Scientist: The target is a DUF6911 family protein from Pectobacteriaceae: MERIEGKKGTLTIDVINSNESEAECLQLRTEKGFYFMTLGGVKDGEYVVKTYRDLSQPDIEIMILGDNWPAQNITKNFDIVKLVFKEFFDTGNVETRLLN

The starting antibody Fv, numbered sequentially along each chain, is: VH: QVQLVESGGGSVQPGRSLRLSCEASGFTFSSKNMHWVRQPPGKGLEWVSSIFSSNGLTAYADSVKGRFTISRDNARNSLYLQMNSLRLEDTAFYYCAKDALRPSRRYLALEYWGQGTLVTVSS VL: QSVLTQPPSASGTPGQRVTISCSGSSSNIRYSDVYWYQQLPGTAPKLLIYRYDKRPSGVPDRFSGSRSGTSASLAISGLRSEDEADYYCAAAERDPFKGVVFGTGTKVTVL

Co-folded model of the target and the binder:
Amino acid sequence: MERIEGKKGTLTIDVINSNESEAECLQLRTEKGFYFMTLGGVKDGEYVVKTYRDLSQPDIEIMILGDNWPAQNITKNFDIVKLVFKEFFDTGNVETRLLN
Amino acid sequence: QVQLVESGGGSVQPGRSLRLSCEASGFTFSSKNMHWVRQPPGKGLEWVSSIFSSNGLTAYADSVKGRFTISRDNARNSLYLQMNSLRLEDTAFYYCAKDALRPSRRYLALEYWGQGTLVTVSS
Amino acid sequence: QSVLTQPPSASGTPGQRVTISCSGSSSNIRYSDVYWYQQLPGTAPKLLIYRYDKRPSGVPDRFSGSRSGTSASLAISGLRSEDEADYYCAAAERDPFKGVVFGTGTKVTVL
Repeated sequence: MERIEGKKGTLTIDVINSNESEAECLQLRTEKGFYFMTLGGVKDGEYVVKTYRDLSQPDIEIMILGDNWPAQNITKNFDIVKLVFKEFFDTGNVETRLLN
Repeated sequence: QVQLVESGGGSVQPGRSLRLSCEASGFTFSSKNMHWVRQPPGKGLEWVSSIFSSNGLTAYADSVKGRFTISRDNARNSLYLQMNSLRLEDTAFYYCAKDALRPSRRYLALEYWGQGTLVTVSS
Repeated sequence: QSVLTQPPSASGTPGQRVTISCSGSSSNIRYSDVYWYQQLPGTAPKLLIYRYDKRPSGVPDRFSGSRSGTSASLAISGLRSEDEADYYCAAAERDPFKGVVFGTGTKVTVL
């Protein structure tokens, strides 16, 4: 795992030979301790993008790497980021309870 | 049968705003990713914006970020493009397009397109 | 790489085979599907080829696609006057928030 905590940038992991039907690409965008994760893949023949979700956050946007993203899809907790990336490395997918 | 009908194009001066609409029928609109693609007269195709069905997240070409906003109303089967601070280079036919239904590793295939609506930005 | 390069034009006589190249990179064509669109004069683009070599229902089998490395190719066999159109390749970017990259376009003329 790369040391990305508190840094600025993008981390992208592609699945080239996945046995899982849904997950193709896990991506992290981060700046100033904000973490925005997306999991792109195919489900039931449709391309879907899953994200972290915390509806307790205000309905505002936060800028990460020049783009605005909903605060409800962003975490400041790097432990959540580590769990997501570990699960993706271990299984080739991420459980719906983490990204949905 | 899939139909996509764009409207809202017209002639405007630089700096003004326009709102494009795309009415969809013949498929389950709420489950599909939707896109805007533009084509300046006599020139090539350029992706403008996408909206994903699973979470409503949006993506924009660098040339339109901060000025254009894509949105959808699933109850009305409608896709929208709010275009603010229009520039001469935004002059184009604007098409809405529907994702393909395809099992795939990674794809945004634009299977069905509307007929387009012309936006002209001129002094 | 955010552009796919195509020849600006291609031509043939009725019955001939015309081939259109599409040059990309490792960030798109090599690891993504390639799509081809036909745009007849005055009309919207129409999906002609998906997954670099598949045809949607209703597309004649004289249209065929292929991919090799970072390049893709569209072939039109048995060229007909109604094939006179602009042709665009396309591929999705690896980053879904960077959308679709289109080729520069090729005008096919039937002589």

Colleague: All structures and binding effects here are computed by a model, not measured.

Scientist: Does VH S31N/N55M/R102H/R105Q weaken or strengthen the grip on the target?

Colleague: It is predicted to weaken it greatly. In the baseline, VH N55 in CDR-H2 hydrogen-bonds to the backbone of target V49, which methionine's side chain cannot do. VH S31, R102 and R105 meet target E46, G45 and E24, respectively. The variant has no reliable pose, so its contacts are unknown.

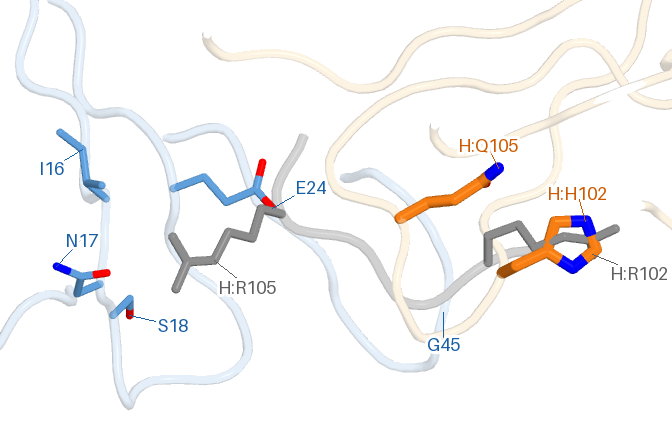
VH R102H/R105Q overlaid on the baseline pose near target E24 and G45, with old side chains gray, new ones orange and target residues blue. In every panel, a dashed line is a polar contact in that particular model; the text counts only contacts that most of the models share.

Scientist: Is the interaction likely to be reinforced by VH K32G/P103A/R105S with VL F97G?

Colleague: No, likely badly undermined, and the binding mode becomes uncertain. The glycines remove VH K32's salt bridge to target E46 and the VL F97 ring that rests against target T38 and W69. Either could matter, as could the changes in CDR-H3.

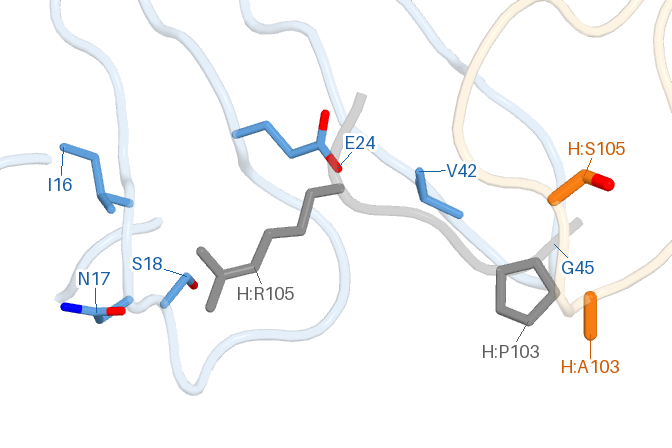
VH P103A/R105S overlaid on the baseline pose near target E24, V42 and G45.

Scientist: I'm considering ordering VH S31D/N33W with VL R94Y/F97Y. Does it bind better or worse than the baseline?

Colleague: Far worse in the prediction, with no dependable pose. Tyrosine cannot keep VL R94's salt bridge to target D14. Tryptophan may also be too bulky where VH N33 hydrogen-bonds to the backbone of target Y47.

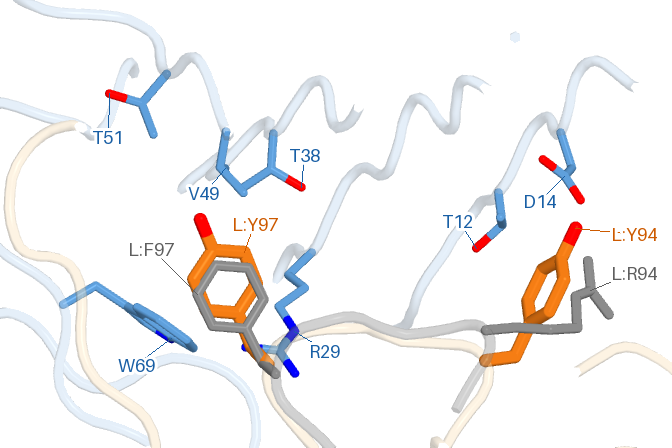
VL R94Y/F97Y near target D14, T38 and W69.

Scientist: Is it correct that VH N33H/R102L/S104D/Y107E outperforms the baseline?

Colleague: No, it is predicted to underperform badly, and the model cannot place it reliably. Besides replacing VH N33, it removes a positive charge and adds negative ones in CDR-H3. That loop faces target E24 and E46, so repulsion is plausible.

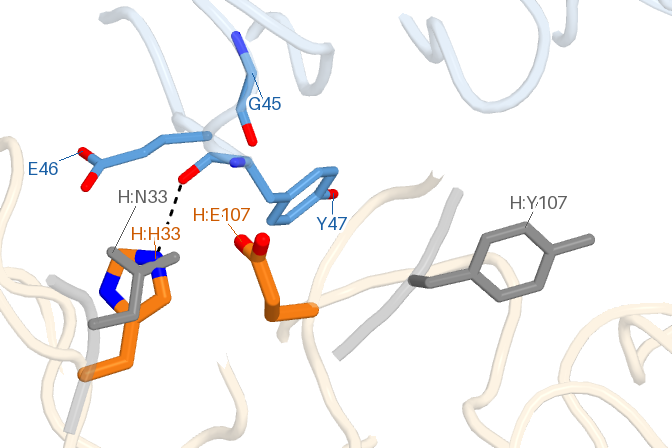
VH N33H/Y107E near target G45, E46 and Y47.

Scientist: Is binding preserved, improved or reduced following VH F52I/P103K/R105F with VL D95E?

Colleague: Sharply reduced, the model predicts, with no settled pose. VH F52's ring lies against target Y47 and V49, and VL D95 pairs with target R29. Glutamate keeps the charge but changes the reach, though no single substitution can be blamed.

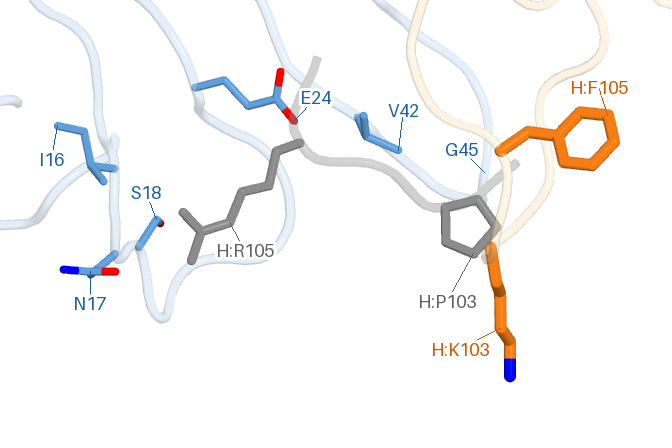
VH P103K/R105F overlaid on the baseline pose near target E24, V42 and G45.

Scientist: Does VH N33G/R105W with VL R94L/F97Y loosen or tighten the grip?

Colleague: It is expected to loosen it greatly, leaving the pose uncertain. Glycine has no side chain to reach target Y47's backbone, and leucine has no charge to pair with target D14, so lost polar anchors may be the cause.

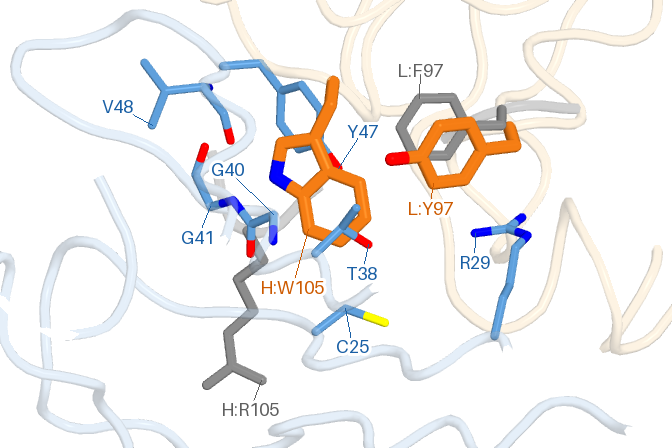
VH R105W and VL F97Y overlaid on the baseline pose near target R29, T38 and Y47.

Scientist: Would VH N33D/N55F/R105K with VL F97S reinforce the interaction?

Colleague: No, it would likely be heavily undermined, and no trustworthy pose emerges. Unlike asparagine, aspartate and phenylalanine lack side-chain hydrogen-bond donors for the backbone of target Y47 and V49. Serine also gives up VL F97's aromatic surface.

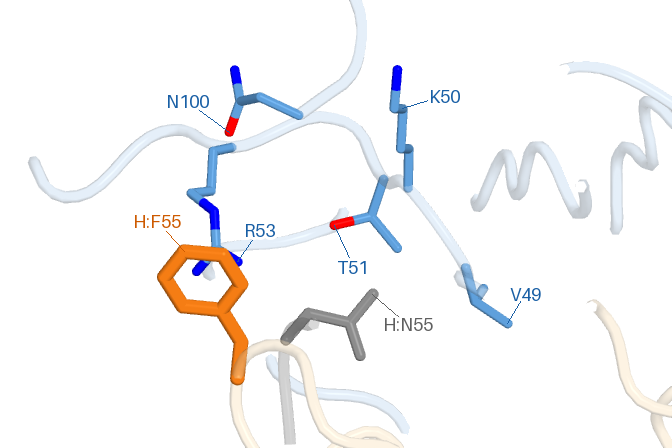
VH N55F overlaid on the baseline pose near target V49, K50 and T51.

Scientist: If I order VH K32H/T58L/R105M/R106M, should I expect better or worse binding?

Colleague: Much worse by prediction, without a credible pose. VH K32 and R106 form salt bridges with target E46 and D14, and VH R105 lies against target E24. Stripping positive charge from this acidic face probably hurts.

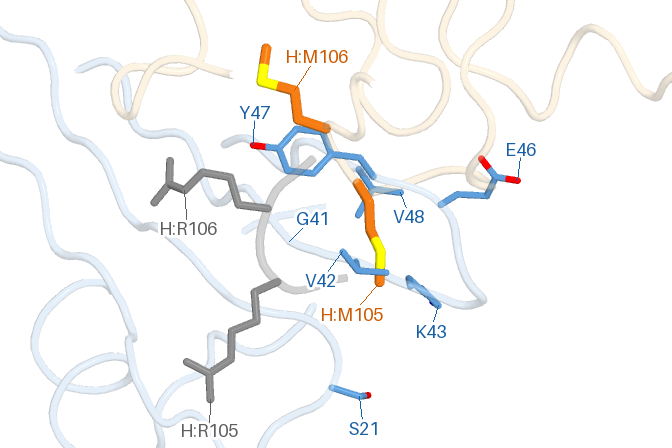
VH R105M/R106M overlaid on the baseline pose near target S21, V42 and E46.

Scientist: Can I say that VH A100V/Y107R with VL P96L/V100S outperforms the baseline?

Colleague: Yes, it is predicted to, and it becomes the baseline. In CDR-L3, VL P96 rested against target Y47. Leucine keeps that contact, reaches target C25 and Q27, and hydrogen-bonds to Q27 through its backbone, possibly helped by the amide hydrogen that proline lacks. VH R107 sits against target Y47, which the tyrosine only grazed. Neither new residue at position 100 holds a target contact.

Elsewhere, VL F97 gains target R29 and F36, while VH F52 loses target Y47. The credit belongs to the set.

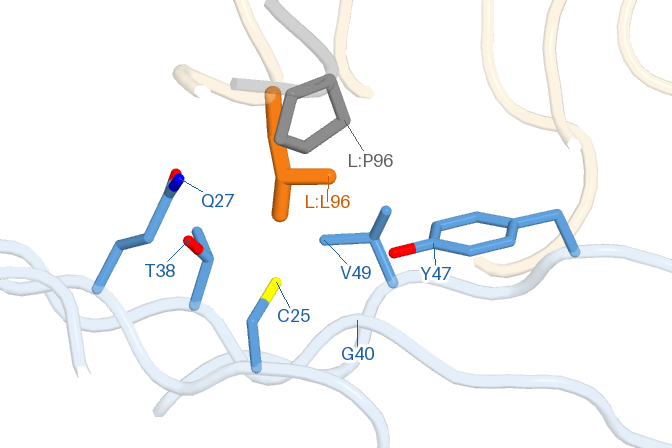
VL P96L near target C25, Q27 and Y47.

Scientist: What happens to binding after VH T58K/A109G with VL D33S/E93I?

Colleague: It is predicted to improve, so these are carried forward too. VL S33 in CDR-L1 hydrogen-bonds to target N19, where aspartate had no lasting contact. VH K58 still only brushes target W69, and VH G109 and VL I93 hold no contacts.

VL R30 gains salt bridges to target D14 and E24, and VL D95 bonds to target Q27, though some other CDR-L3 contacts go. Shedding negative charge may suit this acidic surface.

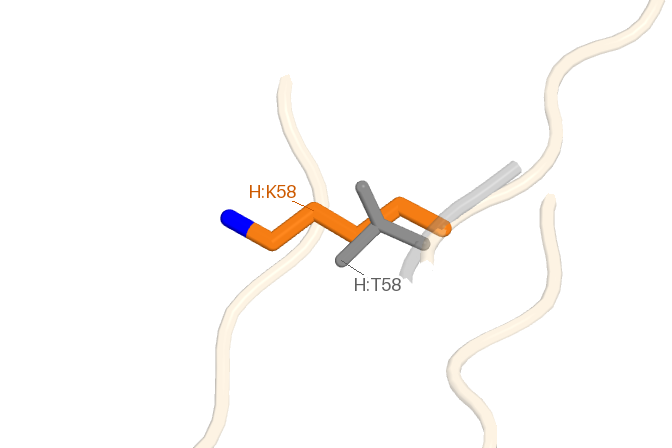
VH T58K, with no target residue near enough to draw.

Scientist: Does VH K32Y/F52W with VL S33G/L96P weaken or strengthen the grip?

Colleague: The modelled grip is far weaker, and the pose is unresolved. The substitutions remove the side chains that bond to target E46 and N19, enlarge the ring against target V49, and restore proline where VL L96's backbone bonds to target Q27.

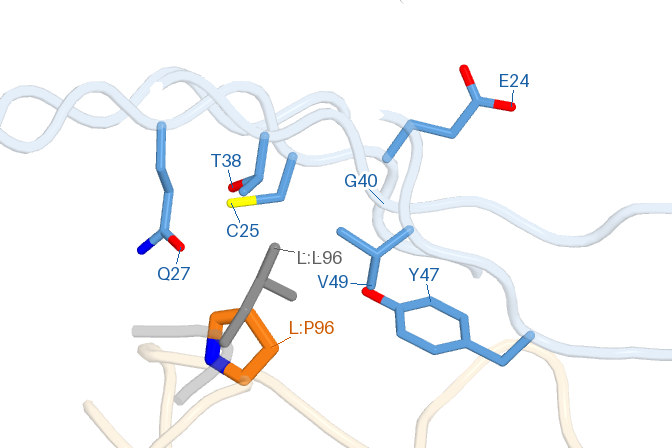
VL L96P near target C25, Q27 and Y47.

Scientist: Is VH F52W/N55T with VL R30K/D95E likely to reinforce the interaction?

Colleague: No, likely severely undermined, with no convincing pose. These are fairly conservative changes, but VH F52 and N55 both meet target V49, VL R30 bridges target D14 and E24, and VL D95 engages target Q27 and R29. Shape and reach may matter as much as chemical class.

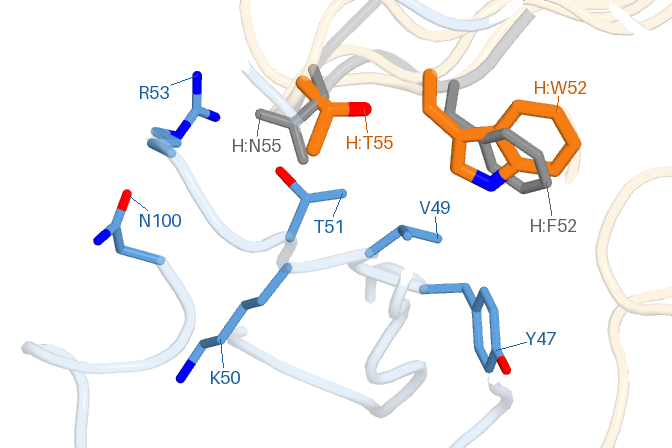
VH F52W/N55T near target Y47, V49 and T51.

Scientist: Would an order of VH R106G with VL S32D/R51Y/D95S get me a better or worse binder?

Colleague: A far worse one, as predicted. VH R106 hydrogen-bonds to target S18 and N19 and pairs with E24, whereas glycine only skims target E24 and Y47. VL D32 and Y51 lose touch with target N19. VL S95 keeps a hydrogen bond to target R29, but loses the salt bridge and the bond to Q27. The thinner polar network probably explains the drop.

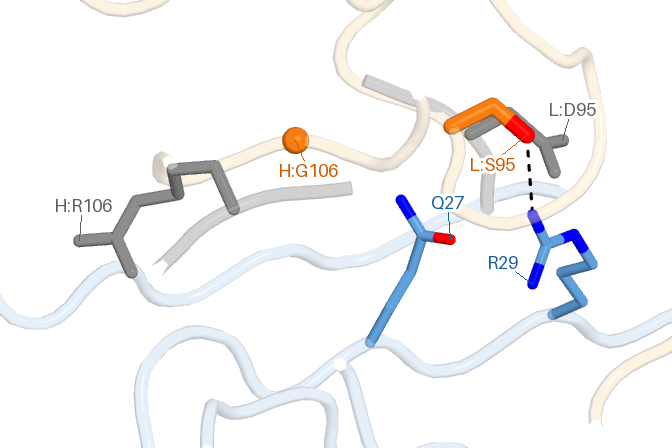
VH R106G and VL D95S, with the old binder overlaid on the new pose and target Q27 and R29 drawn.

Scientist: Is it fair to say VH D99L/L101G/R102Y/L110D outperforms the baseline?

Colleague: Yes, in the prediction, and it becomes the baseline. None of these new CDR-H3 residues holds a target contact, and VH L101's contact with target E46 disappears. Instead, VH S31 hydrogen-bonds to target E46 and VH P103 settles against target Y47, while VH R107 leaves Y47 and VL R30 loses its bridge to target E24. The loop may be rearranging, but the contacts don't clearly explain the gain.

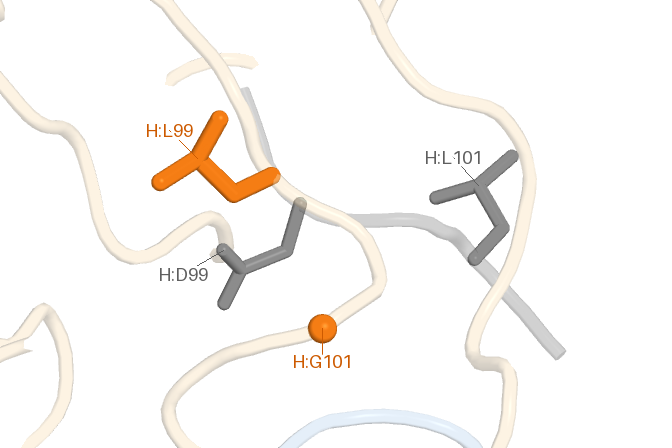
VH D99L/L101G, with the old binder overlaid on the new pose and no target residue near enough to draw.

Scientist: Does VH S53A/L57S/S104T/R106I preserve, improve or reduce binding?

Colleague: It greatly reduces predicted binding. Serine abandons the hydrophobic patch of target F36, W69 and P70 that VH L57 covered. VH I106 still touches target V42 but loses the bonds to target S21 and E24. Those losses seem likelier causes than VH T104, which keeps its bond to E24, or VH A53, which gives up only a faint contact. VH S31 and K32 also lose contacts with target E46.

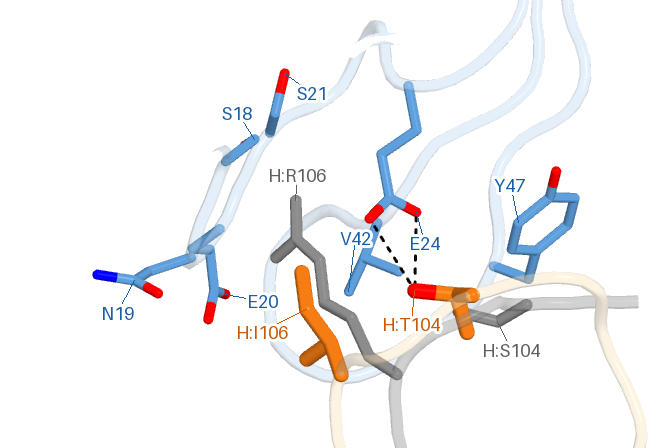
VH S104T/R106I near target E20, S21, E24 and V42.

Scientist: Is the grip weaker or stronger with VH S31V/S53D/R106D and VL L96I?

Colleague: Weaker, the model predicts. VH D106 puts a negative charge beside target E24, replacing a salt bridge with likely repulsion. VH V31 touches target E46 without hydrogen-bonding, and VH D53 holds no contact. VL I96 keeps target Y47 but loses V49 and Q27. The contacts don't explain why this drop is smaller than with the other VH R106 variants.

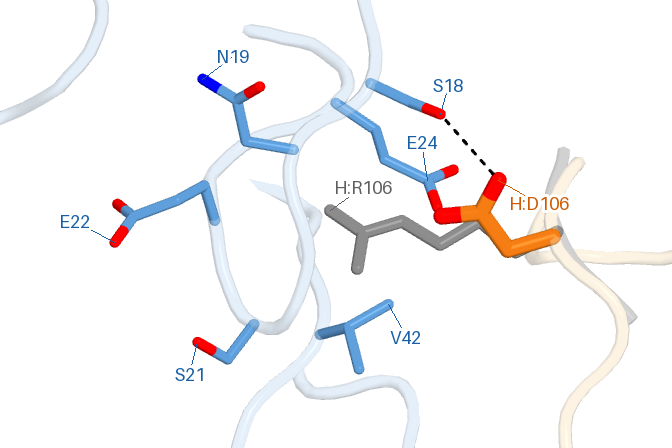
VH R106D near target S21, E24 and V42.

Scientist: Is the interaction likely to be reinforced by VH L57R/S104F with VL R94Y/F97Q?

Colleague: No, likely greatly undermined, and the model finds no firm pose. Polar residues replace VH L57 and VL F97 at the hydrophobic patch around target F36 and W69. Meanwhile, aromatic rings replace the side chains bonding VH S104 to target E24 and VL R94 to target T12 and D14. Both exchanges look poorly matched.

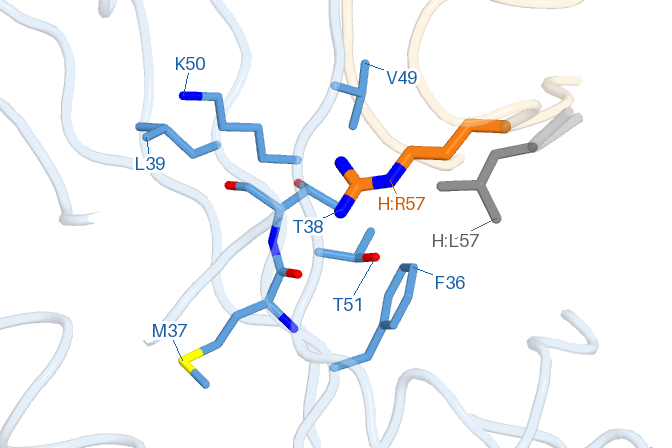
VH L57R overlaid on the baseline pose near target F36, T38 and V49.

Scientist: Which design is best overall?

Colleague: The one carrying VH T58K/D99L/A100V/L101G/R102Y/Y107R/A109G/L110D and VL D33S/E93I/P96L/V100S. It is predicted to bind far better than the start, with a confidently modelled interface: VH: QVQLVESGGGSVQPGRSLRLSCEASGFTFSSKNMHWVRQPPGKGLEWVSSIFSSNGLKAYADSVKGRFTISRDNARNSLYLQMNSLRLEDTAFYYCAKLVGYPSRRRLGDEYWGQGTLVTVSS VL: QSVLTQPPSASGTPGQRVTISCSGSSSNIRYSSVYWYQQLPGTAPKLLIYRYDKRPSGVPDRFSGSRSGTSASLAISGLRSEDEADYYCAAAIRDLFKGSVFGTGTKVTVL

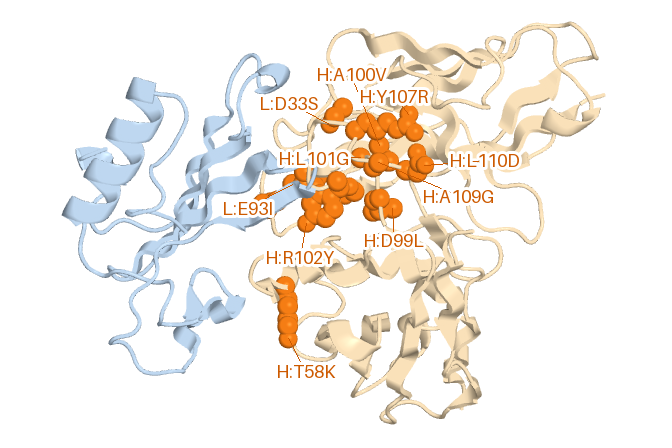
The final complex, with the target pale blue, the binder pale orange and side chains that differ from the start as orange spheres.

Scientist: What does this target want from a binder?

Colleague: The predictions favor positive side chains facing its acidic residues: VH K32 at target E46, VH R105 and R106 around E24, VL R30 and R94 at D14, and framework VH K65 at D67. Target R29 suits the aspartate at VL 95.

They favor small polar side chains for hydrogen bonds: VH N33, S54 and N55 along the backbone of target Y47 and V49, and VH S31 and S104 at target E46 and E24.

Hydrophobic residues complete the fit. VH L57 and VL F97 cover the patch around target F36 and W69, while VH F52, P103 and L108 and VL L96 gather around target Y47 and V49.

The predictions argue against acids beside target E24, polar replacements on the hydrophobic patch, and even conservative swaps among the main anchors. The gains came from changing peripheral or non-contacting positions and VL P96. Every variant combines substitutions, so each single-position preference remains an inference.